Engineer: The surface this binder covers is a mostly helical patch on TsaB, the dimerization subunit of the tRNA threonylcarbamoyltransferase complex, from an unclassified Pararhizobium. The binder is a 70-residue minibinder with two helices.

Target: MIQLSIDTCNSLCAVALSRWQNDRLQLLAQDTRDLGRGHAEVLIGQIARLLADSGLRAADLQRIAVTTGPGSFTGQRVGLAAARVLSASLNIEAVGVGVLDALVRQAAGKNPSARTFCAICDARRDAAYVKAVDRDGAVRIEASLIQISDLTARIDALPHPLCLIGSGVSLIEAATELAQSPGRQCLDTAFPDIATIAELGHTMNAADNPARPLYLRGADAKPQSAKHVLRPVATAHHEVSL

Starting design: MSFLEKIEELFREVIEILQKVDKELDKAMKESSDDDEVEEKEKEIEKNIEKLMKQLQKLIKKLKEDFEED

Modelled complex:
């Protein structure tokens, strides 16, 4: 199954082509550009080039994965529009992938010995979008919008060793005396890798995860499953060549 | 004009609308200290975007049928 993955929720404009084979991601191609703006003008060209360089046609696509947020209001909707247009044009599934879930997955891959993984995305106005889960898949903080002043105490209470990831980590480090606590690792990663998004997109059910904006405000927010996000990851593909 | 060229054209029109929305939201955020006012504008824009996307998906289905008919 050949999948196109799209993330435009942040300053990055990222696309990837991948296959799921033998319970493993095979990354065929990727292109990630840090534009800060202009996602729309770049995205069409990125997809076309990625297909051409891989010897594939749009008709060879069998699935679309796209990030659903949180992120910039218009930025995330560029990717969602592309996914919905391609899905309709090619008559293929589009699956939504949460940015917080992708960050949690990525943290678990980088620090598999941690007990708890906490994804934090800067939401402006001294707030953050947060999700925290245990290594065994238990949700400690449901995906939600939390003020930074309330979040520091909640993070301190999480089971350790603790791994923090996302664009909001620097806000926590600035706001808390706990920035240097033993058993707490802060990753530099602000945005999820497109490969991690692709992996989740291949394994998620599209009917349960539509390509629509994720709402984390008020009564419209829906709990998200974390079980597949934290499945044990083979450590061989995380080996660092030095 | 091919089906794919037509689809690319429609996508570019959606992108232009989103760029105008982005400018409108930036202006509202700079000129307003009232978070409720900005949130209300975002909700209205979201409703209009979803309506547009539904119309676009319907148009794409019709165009696909027309191009397959020969």
């Amino acid at each position: 199954m050949i999948q196109l993955s799209i993330d435009t929720c942040n300053s990055l404009c990222a696309v990837a082509l991948s296959r799921w084979q033998n319970d493993r991601l095979q990354l065929l191609a990727q292109d990630t550009r840090d534009l800060g703006r202009g996602h729309a003008e770049v995205l069409i060209g990125q997809i076309a080039r990625l297909l051409a360089d891989s010897g594939l046609r749009a008709a060879d696509l069998q699935r679309i994965a796209v990030t659903t947020g949180p992120g910039s209001f218009t930025g995330q909707r560029v990717g969602l529009a592309a996914a919905r247009v391609l899905s309709a044009s090619l008559n293929i599934e589009a699956v939504g992938v949460g940015v917080l879930d992708a960050l949690v997955r990525q943290a678990a891959g980088k620090n598999p010995s941690a007990r708890t993984f906490c994804a934090i995305c800067d939401a402006r106005r001294d707030a953050a979008y947060v999700k925290a889960v245990d290594r065994d898949g238990a949700v400690r903080i449901e995906a939600s919008l939390i003020q930074i002043s309330d979040l520091t105490a909640r993070i301190d209470a999480l089971p350790h060793p603790l791994c923090l990831i996302g664009s909001g980590v620097s806000l926590i480090e600035a706001a808390t005396e706990l920035a240097q606590s033993p058993g707490r690792q802060c990753l530099d990663t602000a945005f999820p890798d497109i490969a991690t998004i692709a992996e989740l997109g291949h394994t998620m059910n599209a009917a349960d995860n539509p390509a629509r904006p994720l709402y984390l405000r008020g009564a419209d927010a829906k709990p998200q499953s974390a079980k597949h996000v934290l499945r044990p990851v083979a450590t061989a593909h995380h080996e660092v060549s030095l | 004009m091919s089906f794919l060229e037509k689809i690319e054209e429609l996508f570019r029109e959606v992108i232009e609308i989103l760029q105008k929305v982005d400018k409108e939201l930036d202006k509202a955020m700079k000129e307003s200290s009232d978070d409720d006012e900005v949130e209300e504008k975002e909700k209205e824009i979201e409703k209009n975007i979803e309506k547009l996307m539904k119309q676009l998906q319907k148009l794409i289905k019709k165009l696909k049928e027309d191009f397959e008919e020969d």

How do they meet?

Analyst: The binder's first helix lies across target I44, V78, A81, A82 and T74. Its second runs past target F73, R77, R84, V85 and S89. Every structure and outcome here is computed, and none has experimental support.

Engineer: The first candidate is E50L, in the second helix.

Analyst: It is strongly disfavored by the calculation. Binder E50 forms salt bridges with target R84 and R212, and leucine can make neither. The candidate has no reliable pose, but losing that charge pairing is the likely cause.

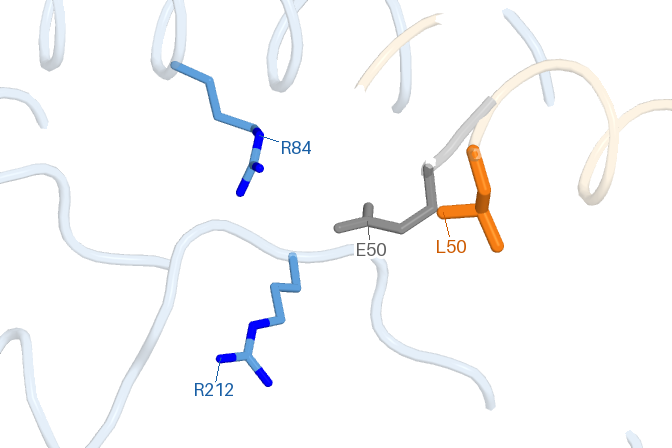
E50L beside target R84 and R212, with the old side chain gray, the new one orange and target residues blue. Here and below, any dashes link polar atoms that lie close in one sampled model; the text goes by what most predictions agree on, which may be fewer bonds.

Engineer: What about Q19E+E42D+I45V+K64S?

Analyst: Predicted affinity decreases, and the binder cannot be placed with confidence. Q19 hydrogen-bonds to target E41, which a glutamate could repel. E42 and I45 rest against target F73, and K64 hydrogen-bonds to the backbone of target S89. Shortening those three may put their partners out of reach, though no single change can be blamed.

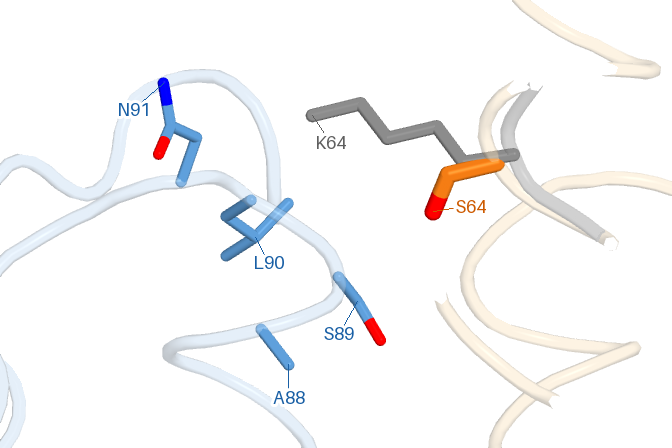
K64S laid onto the earlier design's pose, near target A88, S89, L90 and N91.

Engineer: And I60L, late in the second helix?

Analyst: The modelled interface is about as good as before. I60 touches target V85, A88 and S89, while leucine keeps only V85. New contacts from binder F3 to target A58 and L90, and from binder L4 to target A48, may compensate. I60 stays.

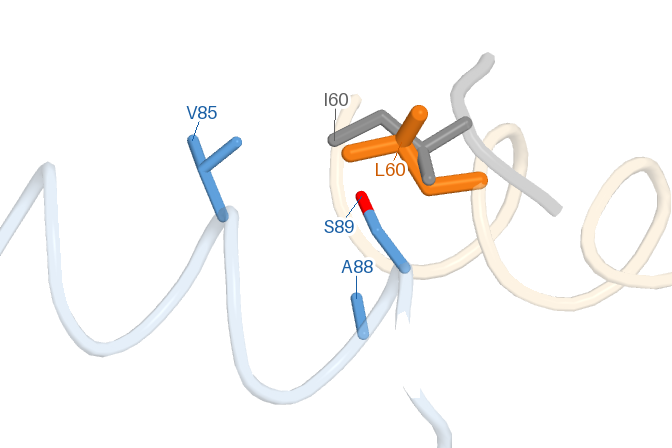
I60L with target V85, A88 and S89.

Engineer: How does F11Y+L18R+M29I+K64Y fare?

Analyst: It is expected to be a much weaker binder, with no dependable pose. F11 sits among target I44, A81 and A82, where a hydroxyl may not fit. L18 lies against target R77 and V78, so arginine could bring like charges together. M29 only grazes the target, and K64Y removes the amine that bonds to target S89.

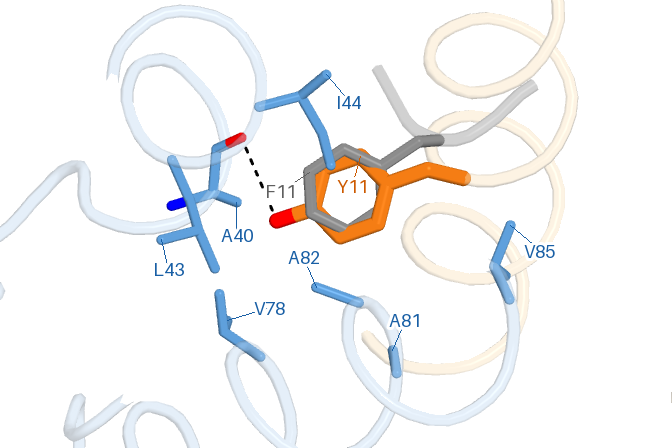
F11Y among target I44, V78, A81, A82 and their neighbors.

Engineer: Next is Q19S+L25K+E42Q+E46Q.

Analyst: Predicted affinity falls sharply, and no clear pose emerges. E46 pairs with target R77 and leans on target Y215, and glutamine lacks the charge for that salt bridge. L25 and E42 both touch target F73, whose ring probably suits leucine better than lysine. Serine at 19 may also be too short to reach target E41.

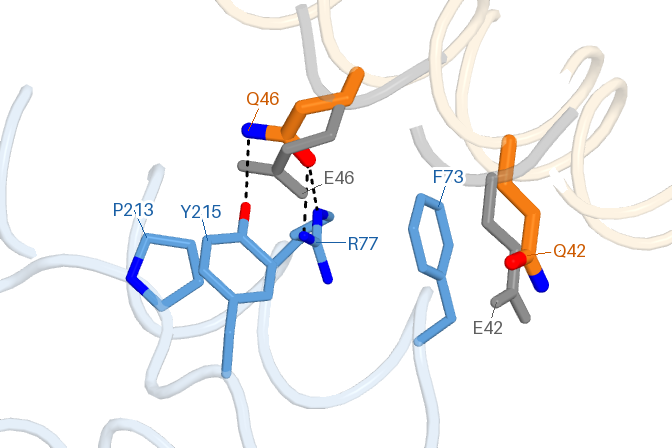
E46Q and E42Q with target F73, R77, P213 and Y215.

Engineer: What happens with I7T+L25M+M53Y+Q57D?

Analyst: The modelled interface deteriorates, despite some new contacts. T7 touches target S89, and M25 keeps the contact with target F73. Y53 retains methionine's packing against target A81 and R84 and adds a hydrogen bond to the R77 backbone. D57 turns a hydrogen bond with target R84 into a salt bridge. However, binder E50 loses its bridge to that arginine, and I60 leaves target S89. The two acids may compete for one partner.

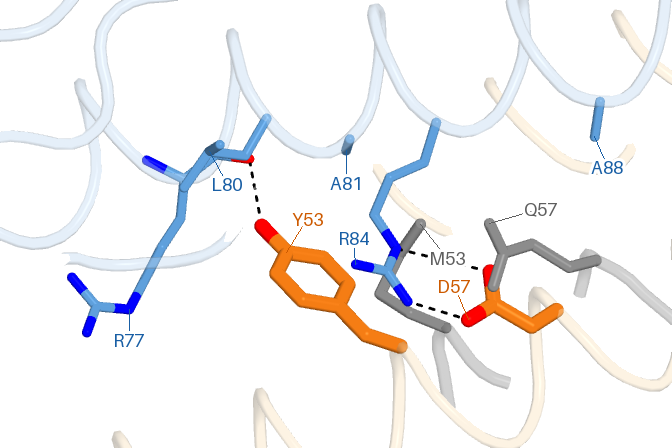
M53Y and Q57D with target R77, A81, R84 and A88.

Engineer: Consider F11A+L25M+D35H+E46K.

Analyst: The calculation disfavors it heavily and finds no trustworthy pose. Alanine would leave a gap where F11 meets target I44, A81 and A82. D35H removes the acid paired with target R125, and E46K puts a positive charge beside target R77. L25M, at target F73, looks milder, but the effects cannot be separated.

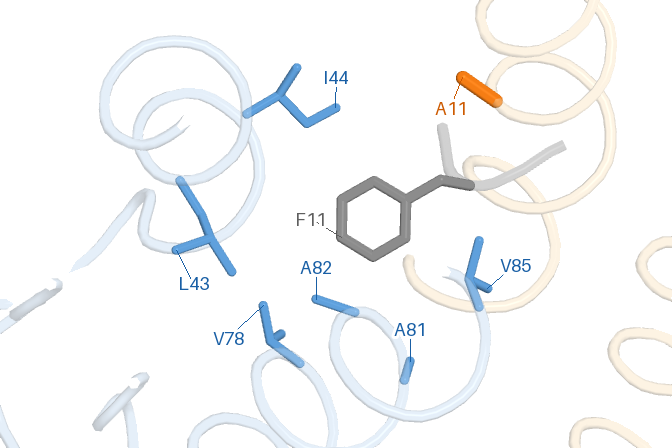
F11A laid onto the earlier design's pose, near target I44, V78, A81 and A82.

Engineer: What does I60K do?

Analyst: It gives a weaker predicted binder whose placement is uncertain. Isoleucine covers target V85, A88 and S89. Since leucine is tolerated and lysine is not, this spot seems to prefer an uncharged, hydrophobic side chain.

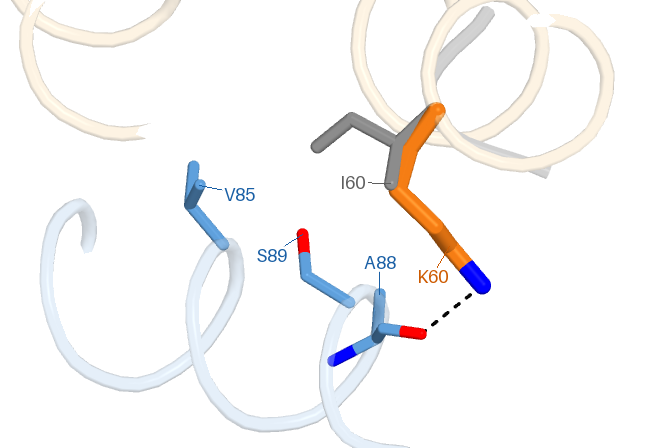
I60K against target V85, A88 and S89.

Engineer: And D35Y, at the start of the second helix?

Analyst: Predicted affinity is essentially unchanged. D35 both touches target R125 and forms a salt bridge with it, whereas tyrosine only packs there. Either the bridge contributes little or the ring makes up for it. The working design keeps D35.

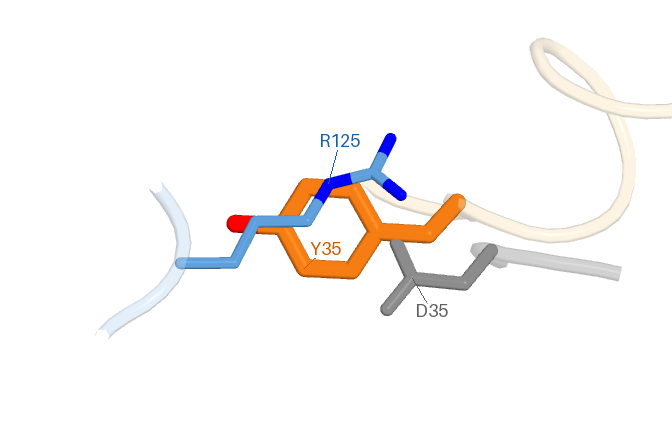
D35Y beside target R125.

Engineer: Now E8I+E46D+E50Y+K64S.

Analyst: This is disfavored, and its pose is unresolved. E8 only brushes target I44. E46D shortens the acid that reaches target R77, E50Y removes the charge facing target R84 and R212, and K64S probably cannot reach the target S89 backbone. The loss fits the E50L result without isolating position 50.

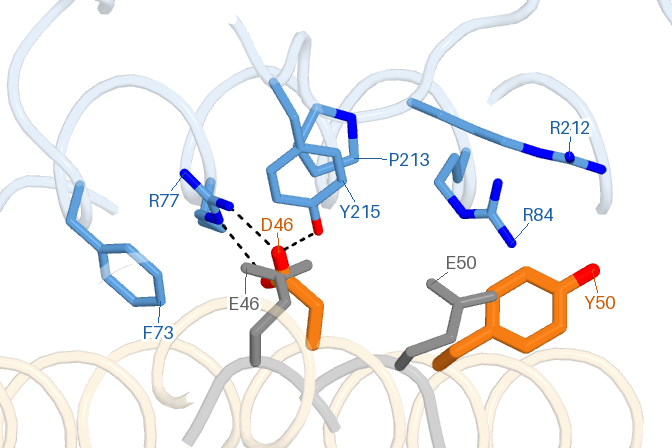
E46D and E50Y with target R77, R84, R212 and Y215.

Engineer: What about L4M, near the binder's N-terminus?

Analyst: The modelled interface improves. Neither leucine nor methionine holds a steady target contact here, and the one gain is distant, between binder I49 and target F73. The contacts offer no clear explanation. L4M enters the working design.

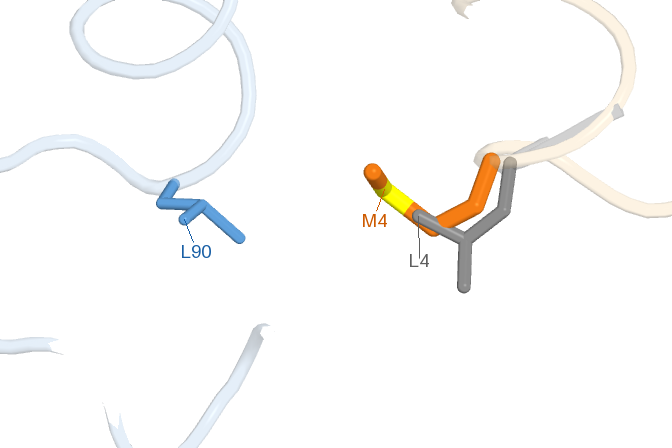
L4M near target L90.

Engineer: On that background, K54L?

Analyst: The calculation has no real preference. Lysine and leucine both just skim target R84, which suggests this second-helix position is peripheral. K54 remains.

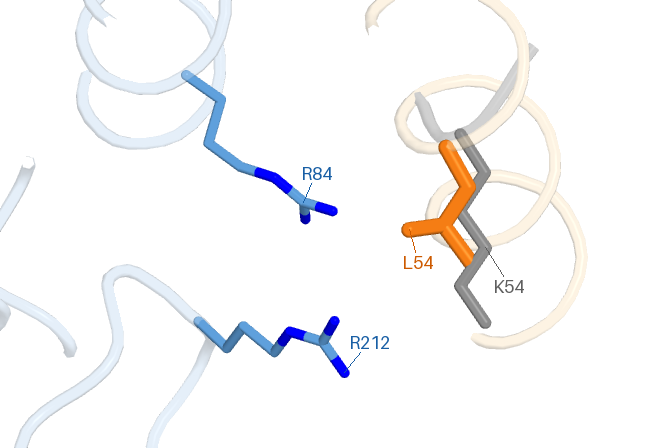
K54L near target R84 and R212.

Engineer: And I7V, in the first helix?

Analyst: It is expected to be a stronger binder. Valine touches target S89 just as isoleucine does, and the differences lie elsewhere. Binder Q19 regains its hydrogen bond to target E41, Q57 bonds to the target R84 backbone, and K61 meets target A88, while I49 leaves target F73. The smaller side chain may let the helices settle differently. The working design now carries L4M+I7V.

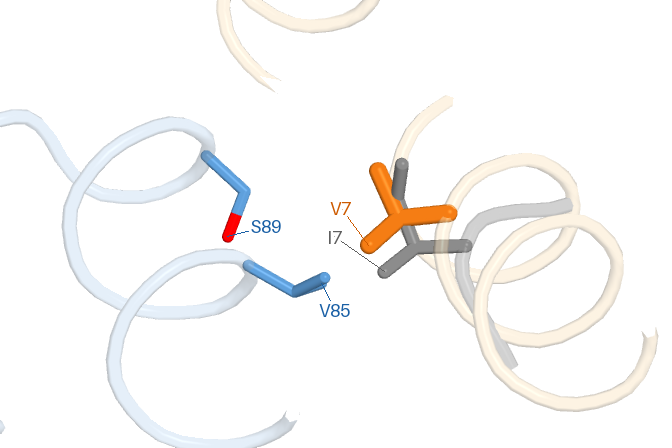
I7V with target V85 and S89.

Engineer: How about M4Y+F11Y+L25I+E50K?

Analyst: Predicted affinity drops steeply, with no credible pose. M4 makes only glancing contacts. F11Y again adds a hydroxyl among target I44, A81, A82 and V85, and L25I alters the shape presented to target F73. E50K replaces the salt bridge to target R84 with likely repulsion, a plausible culprit though not the only one.

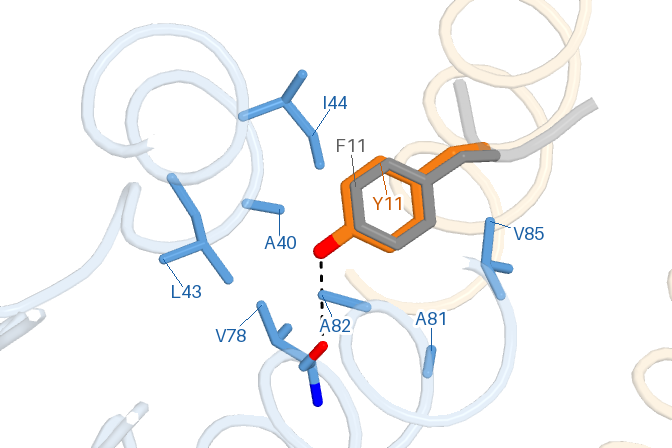
F11Y surrounded by target I44, A81, A82, V85 and nearby residues.

Engineer: What follows from L63H, near the binder's C-terminus?

Analyst: The modelled interface deteriorates greatly, although neither residue has a lasting target contact. Binder V7, R12 and V21 lose target S89, I44 and T74 respectively, while F3 and M4 gain packing. Perhaps leucine helps hold the binder's helices together and the more polar histidine disturbs them.

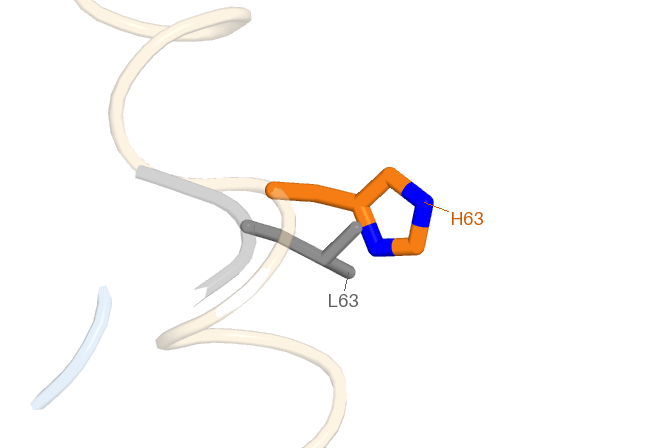
L63H, with no target residue close enough to be drawn.

Engineer: What does E50L do in the current working design?

Analyst: Once again, a far weaker binder is expected. This time there is a pose, in which the salt bridge to target R84 is gone and leucine finds no steady partner. Binder V7 and R12 lose packing and Q57 loses its bond to the target R84 backbone, though F3 and M4 gain contacts. The same result on two backgrounds suggests that this acid anchors the interface.

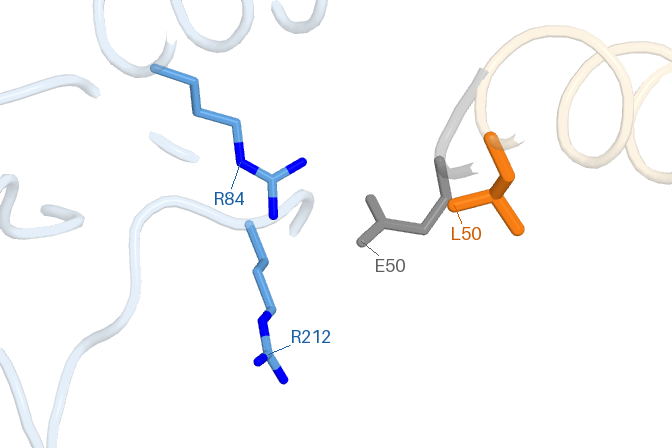
E50L facing target R84 and R212.

Engineer: And K64R?

Analyst: Predicted affinity holds roughly level. Lysine hydrogen-bonds to the target S89 backbone, while arginine bonds to the target A88 backbone and rests on N91. Binder E46 also picks up target P213. One long donor apparently substitutes for another, and the working design keeps K64.

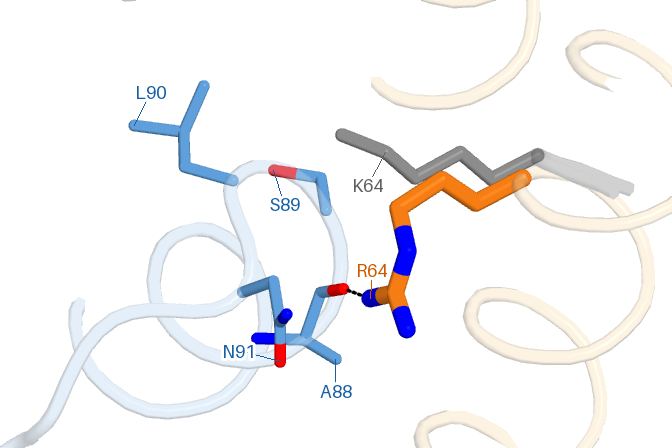
K64R with target A88, S89, L90 and N91.

Engineer: What about F11H+V21H+D22K+K64R?

Analyst: The calculation favors it. H11 keeps phenylalanine's packing against target I44, A81 and A82, loses V85, and adds a hydrogen bond to the V78 backbone. H21 gives up valine's contact with target T74. K22 trades aspartate's links to target R37 and T74 for packing on F73. R64 hydrogen-bonds to target N91 and the A88 backbone. Binder F3 and M4 gain packing, while V7, R12 and L18 each lose a contact. K64R alone is neutral, so the gain probably involves the other changes, but none is isolated. All four are carried forward.

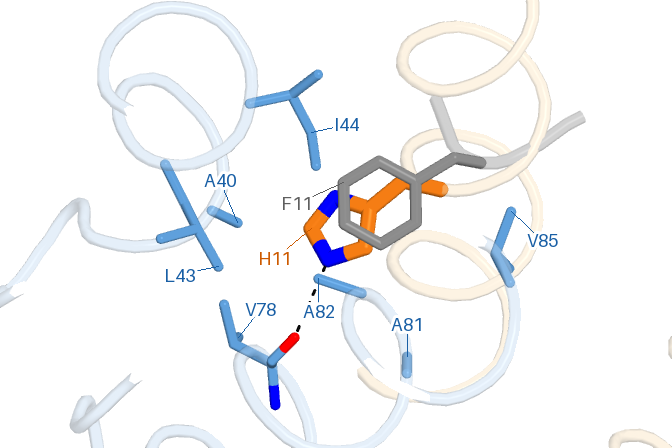
F11H among target I44, V78, A81, A82 and V85.

Engineer: Which design comes out best overall?

Analyst: The one with L4M+I7V+F11H+V21H+D22K+K64R. Its modelled interface is confident and much improved over the start.

Final design: MSFMEKVEELHREVIEILQKHKKELDKAMKESSDDDEVEEKEKEIEKNIEKLMKQLQKLIKKLREDFEED

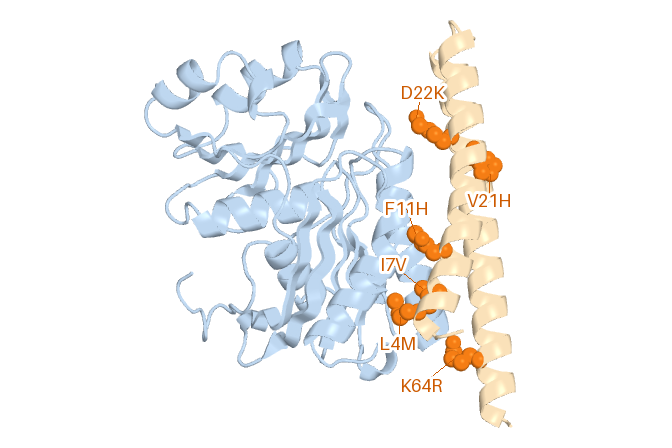
The whole final complex, with the target pale blue, the binder pale orange and side chains that differ from the start as orange spheres.

Engineer: So what does this target want from a binder?

Analyst: The predictions favor nonpolar packing bordered by acids that meet the target's arginines. The clearest case is binder E50, paired with target R84 and R212. E46 pairs with target R77, though it is only ever changed alongside other residues. M53 and Q57 also meet target R84, and L25 and I45 cover target F73.

In the first helix, the predictions favor methionine at 4 and valine at 7, which with F3 end up against the target's hydrophobic patch around I44, I47, L86 and L90. Position 11 accommodates phenylalanine or histidine beside target A81 and A82. In the second helix, 60 suits isoleucine or leucine, 64 suits a long donor such as lysine or arginine, and 35 and 54 tolerate the single changes tried.

The calculation argues against removing the acid at 50, placing lysine at 60, or putting histidine at 63, even though that position does not steadily touch the target. Tyrosine or alanine at 11 and lysine at 46 also deserve caution, but the evidence against them comes only from combined changes.